# Nanobody mutations against a Bacillota cyclophilin-like domain

The target is a cyclophilin-like domain-containing protein from Bacillota.

Target sequence: MKITVGDYELLATFEDNPSARAFQELLAQGPLTVSMEDYGGFEKVGPLGTTLTRSDTSITTQPGDVILYQGNQITIYYGTNSWTFTRLAKIDDPTDLQAKLGEGTVQVTFSLA

Starting nanobody, numbered sequentially: QLQLVESGGGLVQPGGSLRLSCEASGFTLSDYDNGWYRQAPGKQRELVAFIPIPGNINYADSVKGRFTISRDNAKNTVYLQMNSLRPEDTAIYYCAAMLIGDDYIIQYWGKGTPVTVSS

Predicted complex (target, then binder):
Amino acid sequence: MKITVGDYELLATFEDNPSARAFQELLAQGPLTVSMEDYGGFEKVGPLGTTLTRSDTSITTQPGDVILYQGNQITIYYGTNSWTFTRLAKIDDPTDLQAKLGEGTVQVTFSLA
Amino acid sequence: QLQLVESGGGLVQPGGSLRLSCEASGFTLSDYDNGWYRQAPGKQRELVAFIPIPGNINYADSVKGRFTISRDNAKNTVYLQMNSLRPEDTAIYYCAAMLIGDDYIIQYWGKGTPVTVSS
């Protein structure tokens, strides 16, 4: 998967679960652009515009985790939070991720690599 | 009228303590995720402490063991106890209440209370 935000392109590896496969199938139909805002000081979050199946487990997030929240919200973690989440993917190199994502509300494009 | 009002900021010497308060009006604070944030001049606003609904309290690494977030539901108030204060804790401190809904995200922010840690 490729994540494009501002001038940055970030590569991510899909997880092996039904939700990650559903998200991969969604991206096979074309790139998805999401308006994402900061939440909690540890994530960007925005609406997917559709609902995917959930594969929730107890997770403590790490920078680079791409999470499906409640089946209908996509998130990119640049910090730590512990909750019941579905991990869709992990950004391969999370170095300086918060800075690369930028401040405030940003447009994030998800696509197949 | 939905409001968050911070109080308890001020000037304090290094090693001192302050207790910040944030009172909510027009909504029930415990229905939301609650947090304290700070912003120093020329820096991005950063998380200090967070109480999720439900879940574990989260602290910034720079404040762990020194700061404690708590909530008094009877007073509709969230607190930040700040001990062993350092000059680098100098910032404007903001209270927030927030929620991710089905098709929306709610974020309420206070106006901030300044904290200065100086000799």
């Amino acid at each position: 998967m490729k994540i494009t935000v501002g001038d940055y392109e970030l590569l991510a590896t899909f997880e092996d679960n039904p939700s990650a496969r559903a998200f991969q199938e969604l991206l096979a139909q074309g790139p998805l652009t999401v308006s994402m805002e900061d939440y909690g000081g540890f994530e960007k979050v925005g609406p997917l515009g559709t609902t995917l199946t959930r594969s929730d487990t107890s997770i403590t997030t790490q920078p680079g985790d791409v999470i499906l929240y409640q089946g209908n919200q996509i998130t990119i973690y640049y910090g730590t939070n512990s909750w019941t989440f579905t991990r869709l993917a992990k950004i391969d190199d999370p170095t300086d991720l918060q800075a690369k994502l930028g401040e405030g509300t940003v447009q994030v494009t998800f696509s197949l690599a | 009228q939905l409001q968050l009002v911070e109080s308890g900021g001020g000037l304090v010497q290094p090693g001192g303590s302050l207790r910040l308060s944030c009172e909510a009006s027009g909504f029930t604070l415990s229905d939301y995720d609650n947090g304290w944030y700070r912003q120093a001049p020329g820096k991005q606003r950063e998380l200090v402490a967070f109480i999720p609904i439900p879940g574990n309290i989260n602290y910034a690494d720079s404040v762990k063991g020194r700061f404690t977030i708590s909530r008094d539901n009877a007073k509709n108030t969230v607190y930040l106890q700040m001990n062993s204060l350092r000059p680098e804790d100098t910032a404007i401190y903001y209270c927030a209440a927030m929620l991710i809904g089905d098709d929306y995200i709610i974020q309420y922010w206070g106006k901030g209370t300044p904290v200065t840690v100086s000799s």

All structures and binding effects described here are computed predictions rather than measurements.

## F50→V and P54→Y

In the binder's CDR2, F50 rests against target G40 and F42, and P54 against target W83. In this mutant, the interaction with the target is predicted to weaken, so the starting sequence remains the working design. No reliable pose emerges. Valine may be too short to replace the phenyl ring, or tyrosine too bulky beside W83.

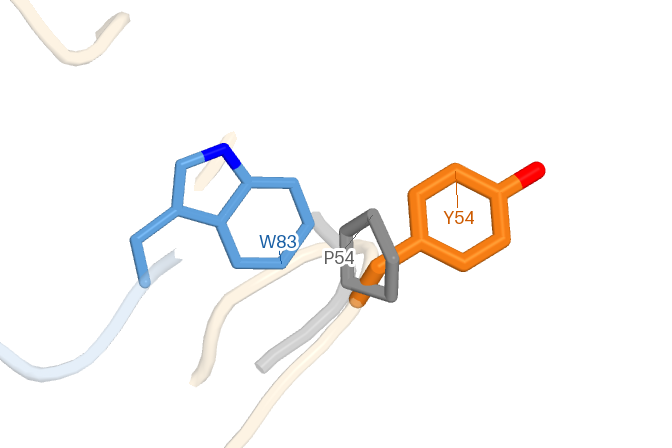
P54→Y overlaid on the earlier pose beside target W83, with the old side chain gray, the new one orange and the target blue. Only one of the repeated predictions is pictured each time, with dashes for its possible hydrogen bonds; some don't hold up in repeat predictions, and the text doesn't count them.

## M98→Y and Q107→S

In CDR3, M98 lies against target Y39 and hydrogen-bonds to it through the backbone, while Q107 bonds to target E37 and the D38 backbone. The mutant's predicted affinity sinks below the working design's. Its contacts are uncertain, but serine may lack the reach for glutamine's hydrogen bonds.

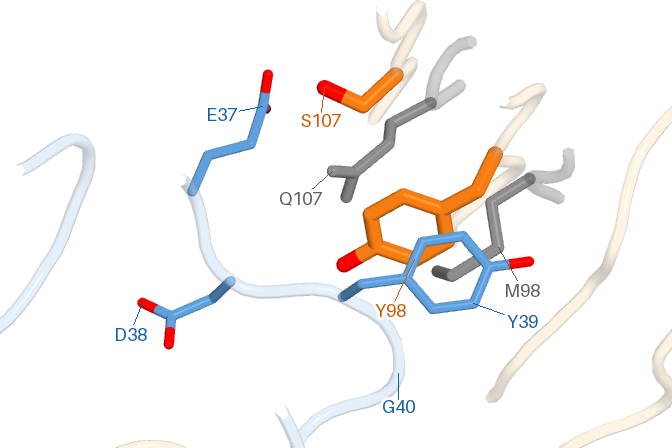
M98→Y and Q107→S with target E37, D38, Y39 and G40.

## M98→Y and Q107→D

Tyrosine again replaces the methionine beside target Y39, now with aspartate at the position facing target E37 and D38. We'd expect weaker binding than the working design's. The mutant cannot be placed with confidence. Repulsion between acids is plausible, though the tyrosine shared with the previous mutant could explain both results.

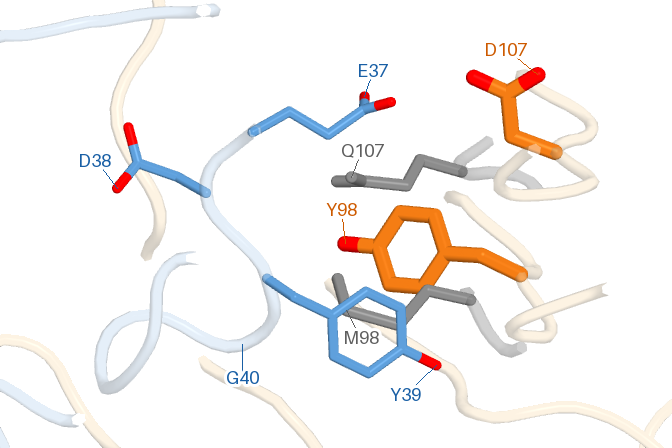
M98→Y and Q107→D with target E37, D38, Y39 and G40.

## D33→I and I53→L

D33 in CDR1 hydrogen-bonds to target Y39, whereas I53 in CDR2 makes no consistent contact. With both mutations, the modelled interaction weakens and the pose is unresolved. Isoleucine's side chain cannot hydrogen-bond, which makes position 33 the likelier cause.

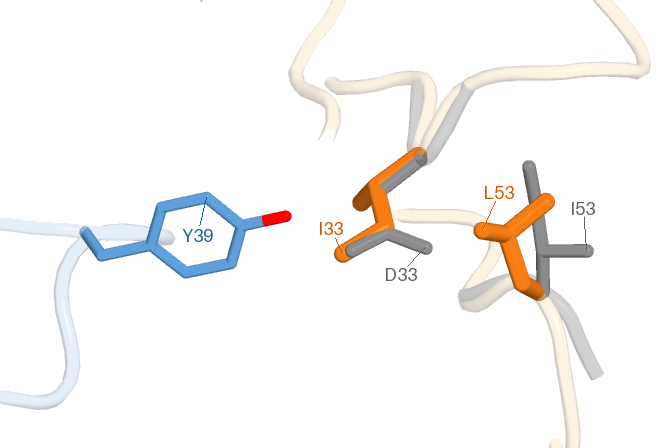
D33→I and I53→L overlaid on the earlier pose near target Y39.

## I53→Y and G55→Y

Two tyrosines enter CDR2, where I53 has no regular partner and G55 only grazes target W83. Predicted affinity falls below the working design's. There are no dependable contacts to explain this, though the loop may need glycine's flexibility or lack room for the rings.

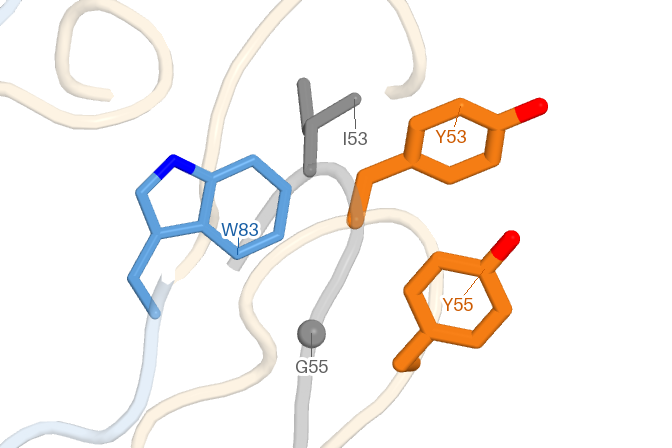
I53→Y and G55→Y overlaid on the earlier pose near target W83.

## P54→D and I105→V

Binder P54 touches target W83, and I105 in CDR3 lies across target E37, Y39 and V45. For this mutant, we'd expect binding on par with the working design's, and neither mutation is kept. D54 still meets W83, while the shorter V105 retains E37 and Y39 but loses V45. Most of the packing survives, which may explain the tolerance.

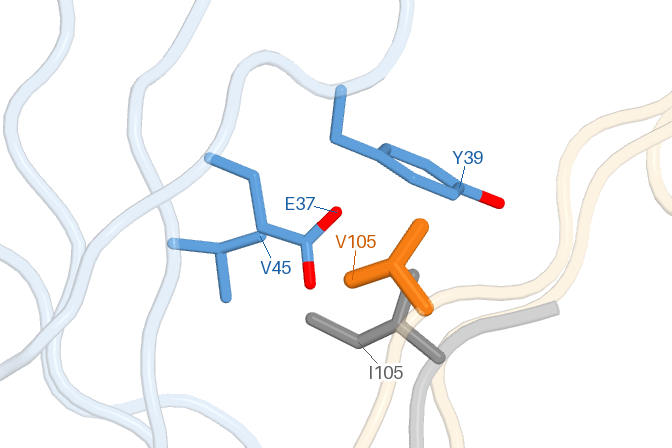
I105→V with target E37, Y39 and V45.

## P54→N and I105→R

Asparagine replaces the proline beside target W83, and arginine replaces the isoleucine over target E37, Y39 and V45. The interaction is predicted to weaken, with no clear binding geometry. Although arginine could pair with E37, its long, charged side chain may suit this partly nonpolar patch poorly.

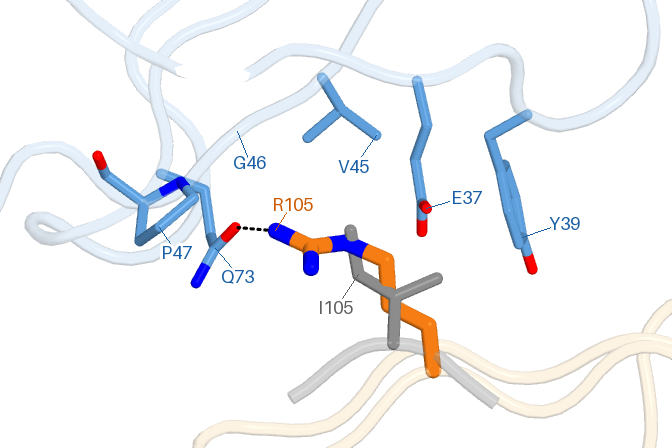
I105→R with target E37, Y39, V45, P47 and Q73.

## M98→W and I100→L

Both CDR3 residues contact target Y39, and I100 also reaches target V45, Y69 and Q73. The mutant's predicted affinity rises above the working design's, and both mutations are carried forward.

W98 covers target Y39 and G40. L100 sits against target Y39 and Y69, with a backbone hydrogen bond to Y39. Elsewhere, binder Q44 and I105 lose their packing with target E103 and V45 respectively, and binder D102 loses its backbone bond to target Q73. The broad indole may suit the exposed backbone at G40, but neither mutation is tested alone.

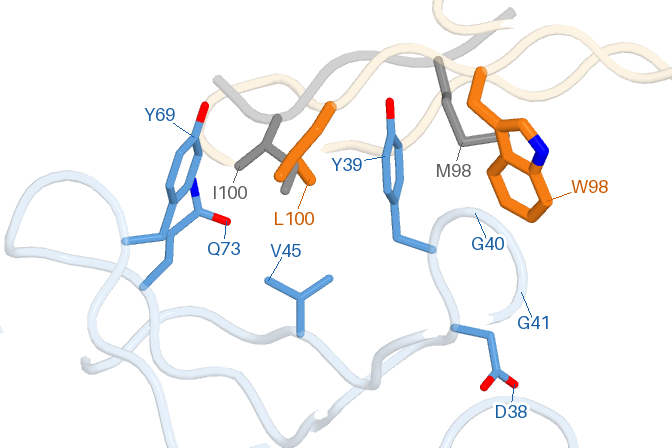
M98→W and I100→L with target Y39, G40, V45, Y69 and Q73.

## F50→I and W98→F

Binder F50 covers target G40 and F42, while W98 covers target Y39 and G40. We'd expect this mutant to bind far more weakly than the working design. No trustworthy pose is found, but shrinking both side chains plausibly leaves the surface around G40 poorly covered.

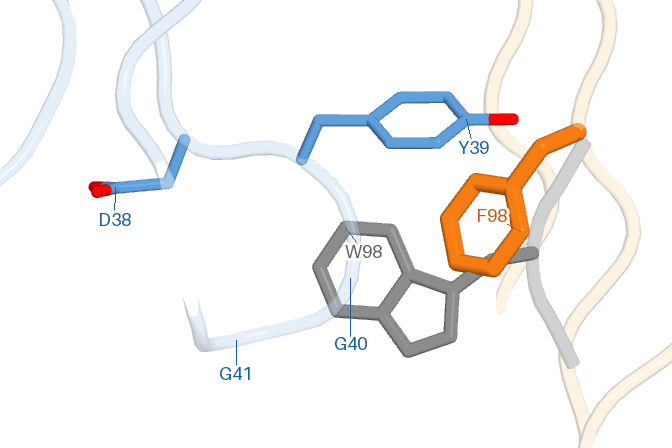
W98→F with target D38, Y39, G40 and G41.

## L99→G and L100→I

In CDR3, L99 only brushes target Y39, while L100, here returned to isoleucine, contacts target Y39 and Y69. The modelled interaction weakens sharply, and the new contacts are unclear. Glycine may loosen the loop, or the β-branched isoleucine may fit poorly alongside binder W98.

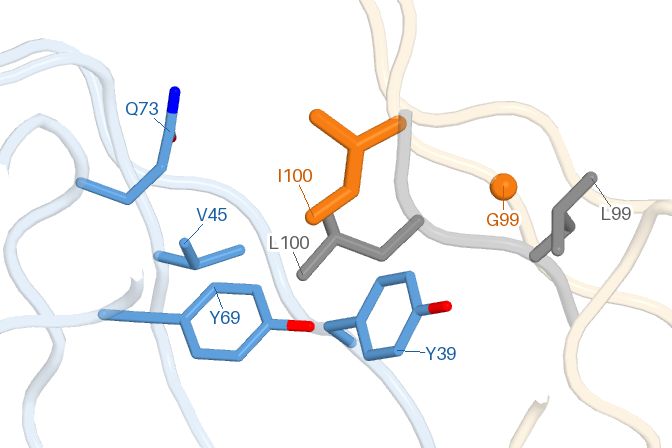
L99→G and L100→I with target Y39, V45, Y69 and Q73.

## D33→W and W98→Y

Binder D33 hydrogen-bonds to target Y39, the same residue that W98 leans on. Predicted affinity drops far below the working design's, without a settled pose. Replacing a small acid with a bulky ring while shrinking the indole could disrupt both ways of holding Y39.

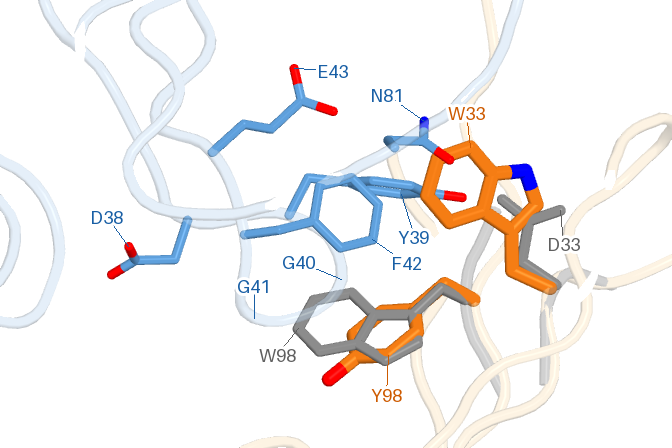
D33→W and W98→Y overlaid on the earlier pose near target Y39, G40, F42 and N81.

## L100→F and I105→V

Binder L100 contacts target Y39 and Y69, and I105 contacts target E37 and Y39. For this mutant, we'd expect much weaker binding than the working design's. Its placement is uncertain. Because valine at 105 is tolerated alongside P54→D, suspicion falls on the larger, rigid ring at 100.

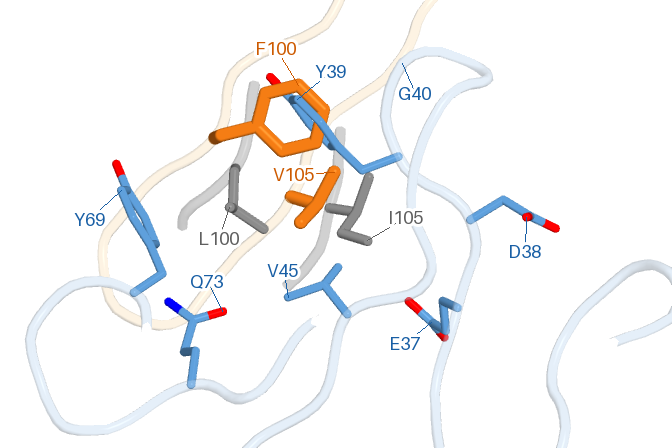
L100→F and I105→V overlaid on the earlier pose near target E37, Y39, V45 and Y69.

## P54→W and L100→R

Binder P54 sits against target W83, and L100 against target Y39 and Y69. The interaction is predicted to weaken greatly, and no convincing arrangement appears. Burying arginine's charge near the tyrosines may be costly, and tryptophan may also crowd W83.

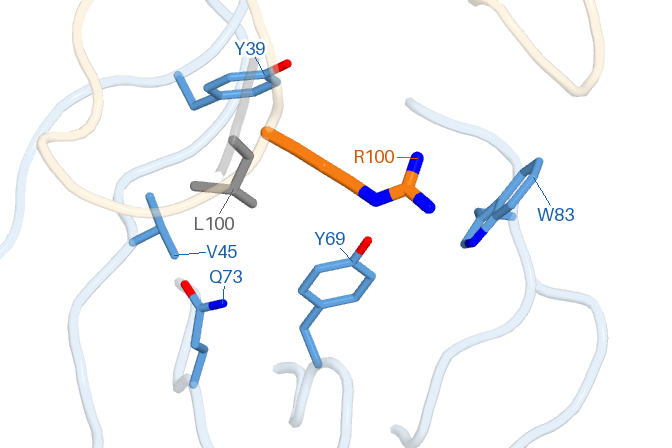
L100→R overlaid on the earlier pose with target Y39, V45, Y69 and Q73.

## D102→F and I105→E

In CDR3, D102 makes only glancing contact with target Q70 and Q73, while I105 rests on target E37 and Y39. The mutant's computed affinity sinks far below the working design's. Its geometry is unresolved, but glutamate next to E37 would probably trade packing for charge repulsion.

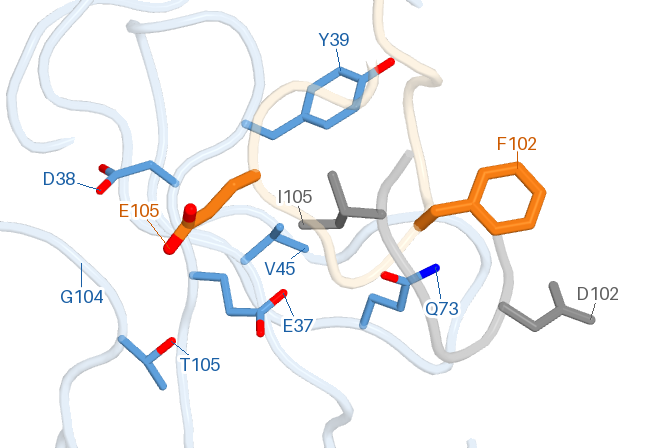
D102→F and I105→E overlaid on the earlier pose near target E37, D38, Y39 and Q73.

## G101→I and I105→V

G101 in CDR3 skims target Q73, and I105 rests on target E37 and Y39. We'd expect stronger binding than the working design's, and both mutations are kept.

V105 retains that packing and adds a backbone hydrogen bond to E37. I101 has no persistent target contact, but binder D103 now meets target P47 and hydrogen-bonds to Q73, while binder L100 loses its backbone bond to Y39. Since the earlier mutants containing V105 show no predicted gain, replacing glycine may help indirectly by reshaping or stiffening CDR3.

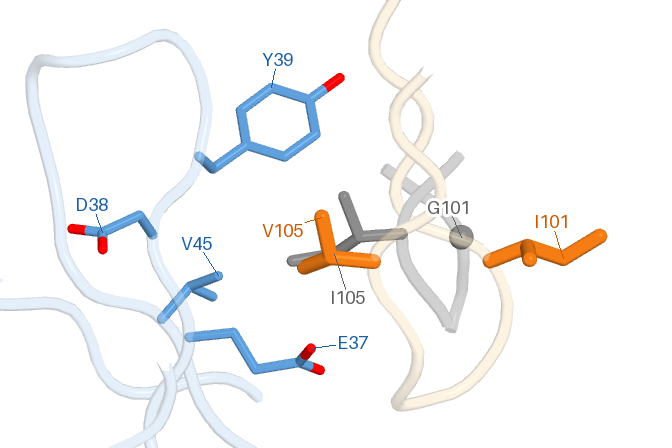
G101→I and I105→V with target E37, D38, Y39 and V45.

## P52→M and L99→A

P52 in CDR2 has no stable target contact, and L99 in CDR3 lightly touches target Y39. In this mutant, the predicted interaction strengthens, and it becomes the working design.

M52 just reaches target N81, and A99 still only grazes Y39. Binder N56 gains a hydrogen bond to the target S82 backbone and settles against target W83, while binder L100 loses its packing with Y39. Removing proline may let CDR2 approach this strand, though alanine's share cannot be separated.

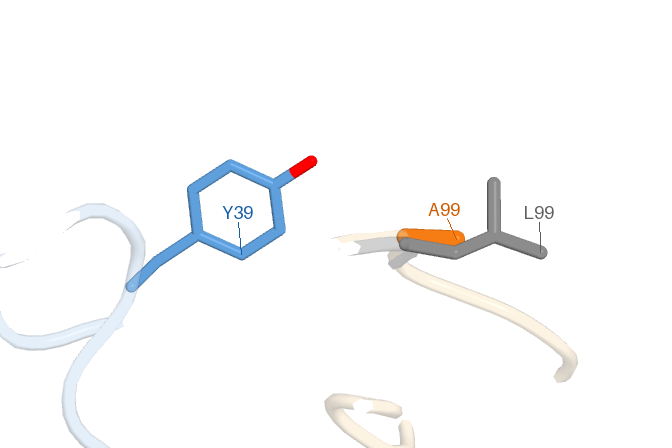
L99→A with target Y39.

## F50→L and W98→Y

Binder F50 lies over target G40 and F42. W98 covers target Y39 and G40, and by now has a backbone hydrogen bond to Y39. Predicted affinity falls far below the working design's, and the mutations are dropped. The pose is unreliable, but smaller side chains around G40 again seem a poor fit.

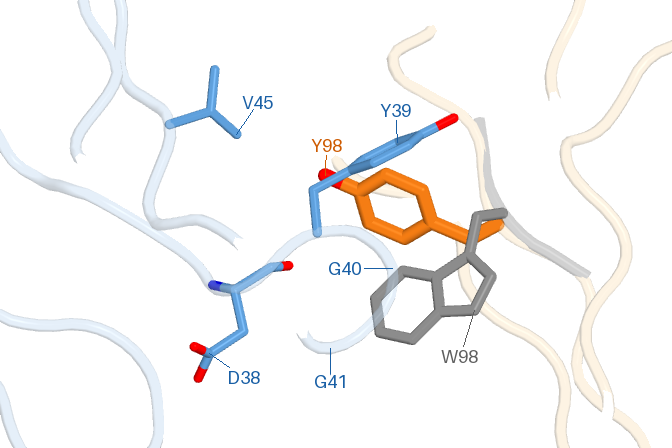
W98→Y overlaid on the earlier pose near target D38, Y39, G40 and G41.

## The resulting design

The best design carries P52→M, M98→W, L99→A, I100→L, G101→I and I105→V. It is predicted to bind far better than the starting nanobody, with moderate confidence in the modelled interface.

Final sequence: QLQLVESGGGLVQPGGSLRLSCEASGFTLSDYDNGWYRQAPGKQRELVAFIMIPGNINYADSVKGRFTISRDNAKNTVYLQMNSLRPEDTAIYYCAAWALIDDYVIQYWGKGTPVTVSS

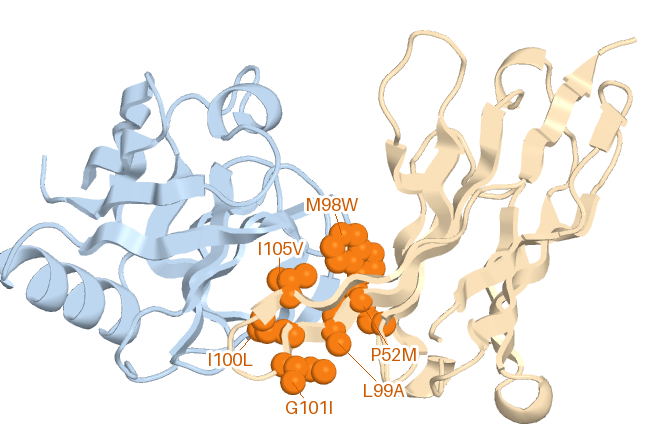
The whole final complex, with the target pale blue, the binder pale orange and the side chains that differ from the start as orange spheres.

## What this target wants from a binder

The predictions favor a binder that surrounds target Y39 and G40. Large aromatics, W98 and F50, cover this patch, with F50 extending to target F42. Binder D33 hydrogen-bonds to Y39, and framework Y37 to the G40 backbone. Modest aliphatic side chains suit the flanks, with L100 against target Q73 and V105 against target E37 and Y39.

Polar side chains hold the edges. Binder D103 engages target P47 and Q73, N58 bonds to target N81, and N56 bonds to the target S82 backbone while joining binder P54 against target W83. The favored M52, A99 and I101 make little direct contact and may act through loop shape.

The predictions disfavor mutants with smaller aliphatics at binder position 50, phenylalanine or tyrosine at 98, hydrophobic residues at 33, large rings at 54, glycine at 99, phenylalanine or arginine at 100, either charge at 105, or short replacements for Q107. Every mutation is tested in a pair, so each of these single-position preferences remains an inference.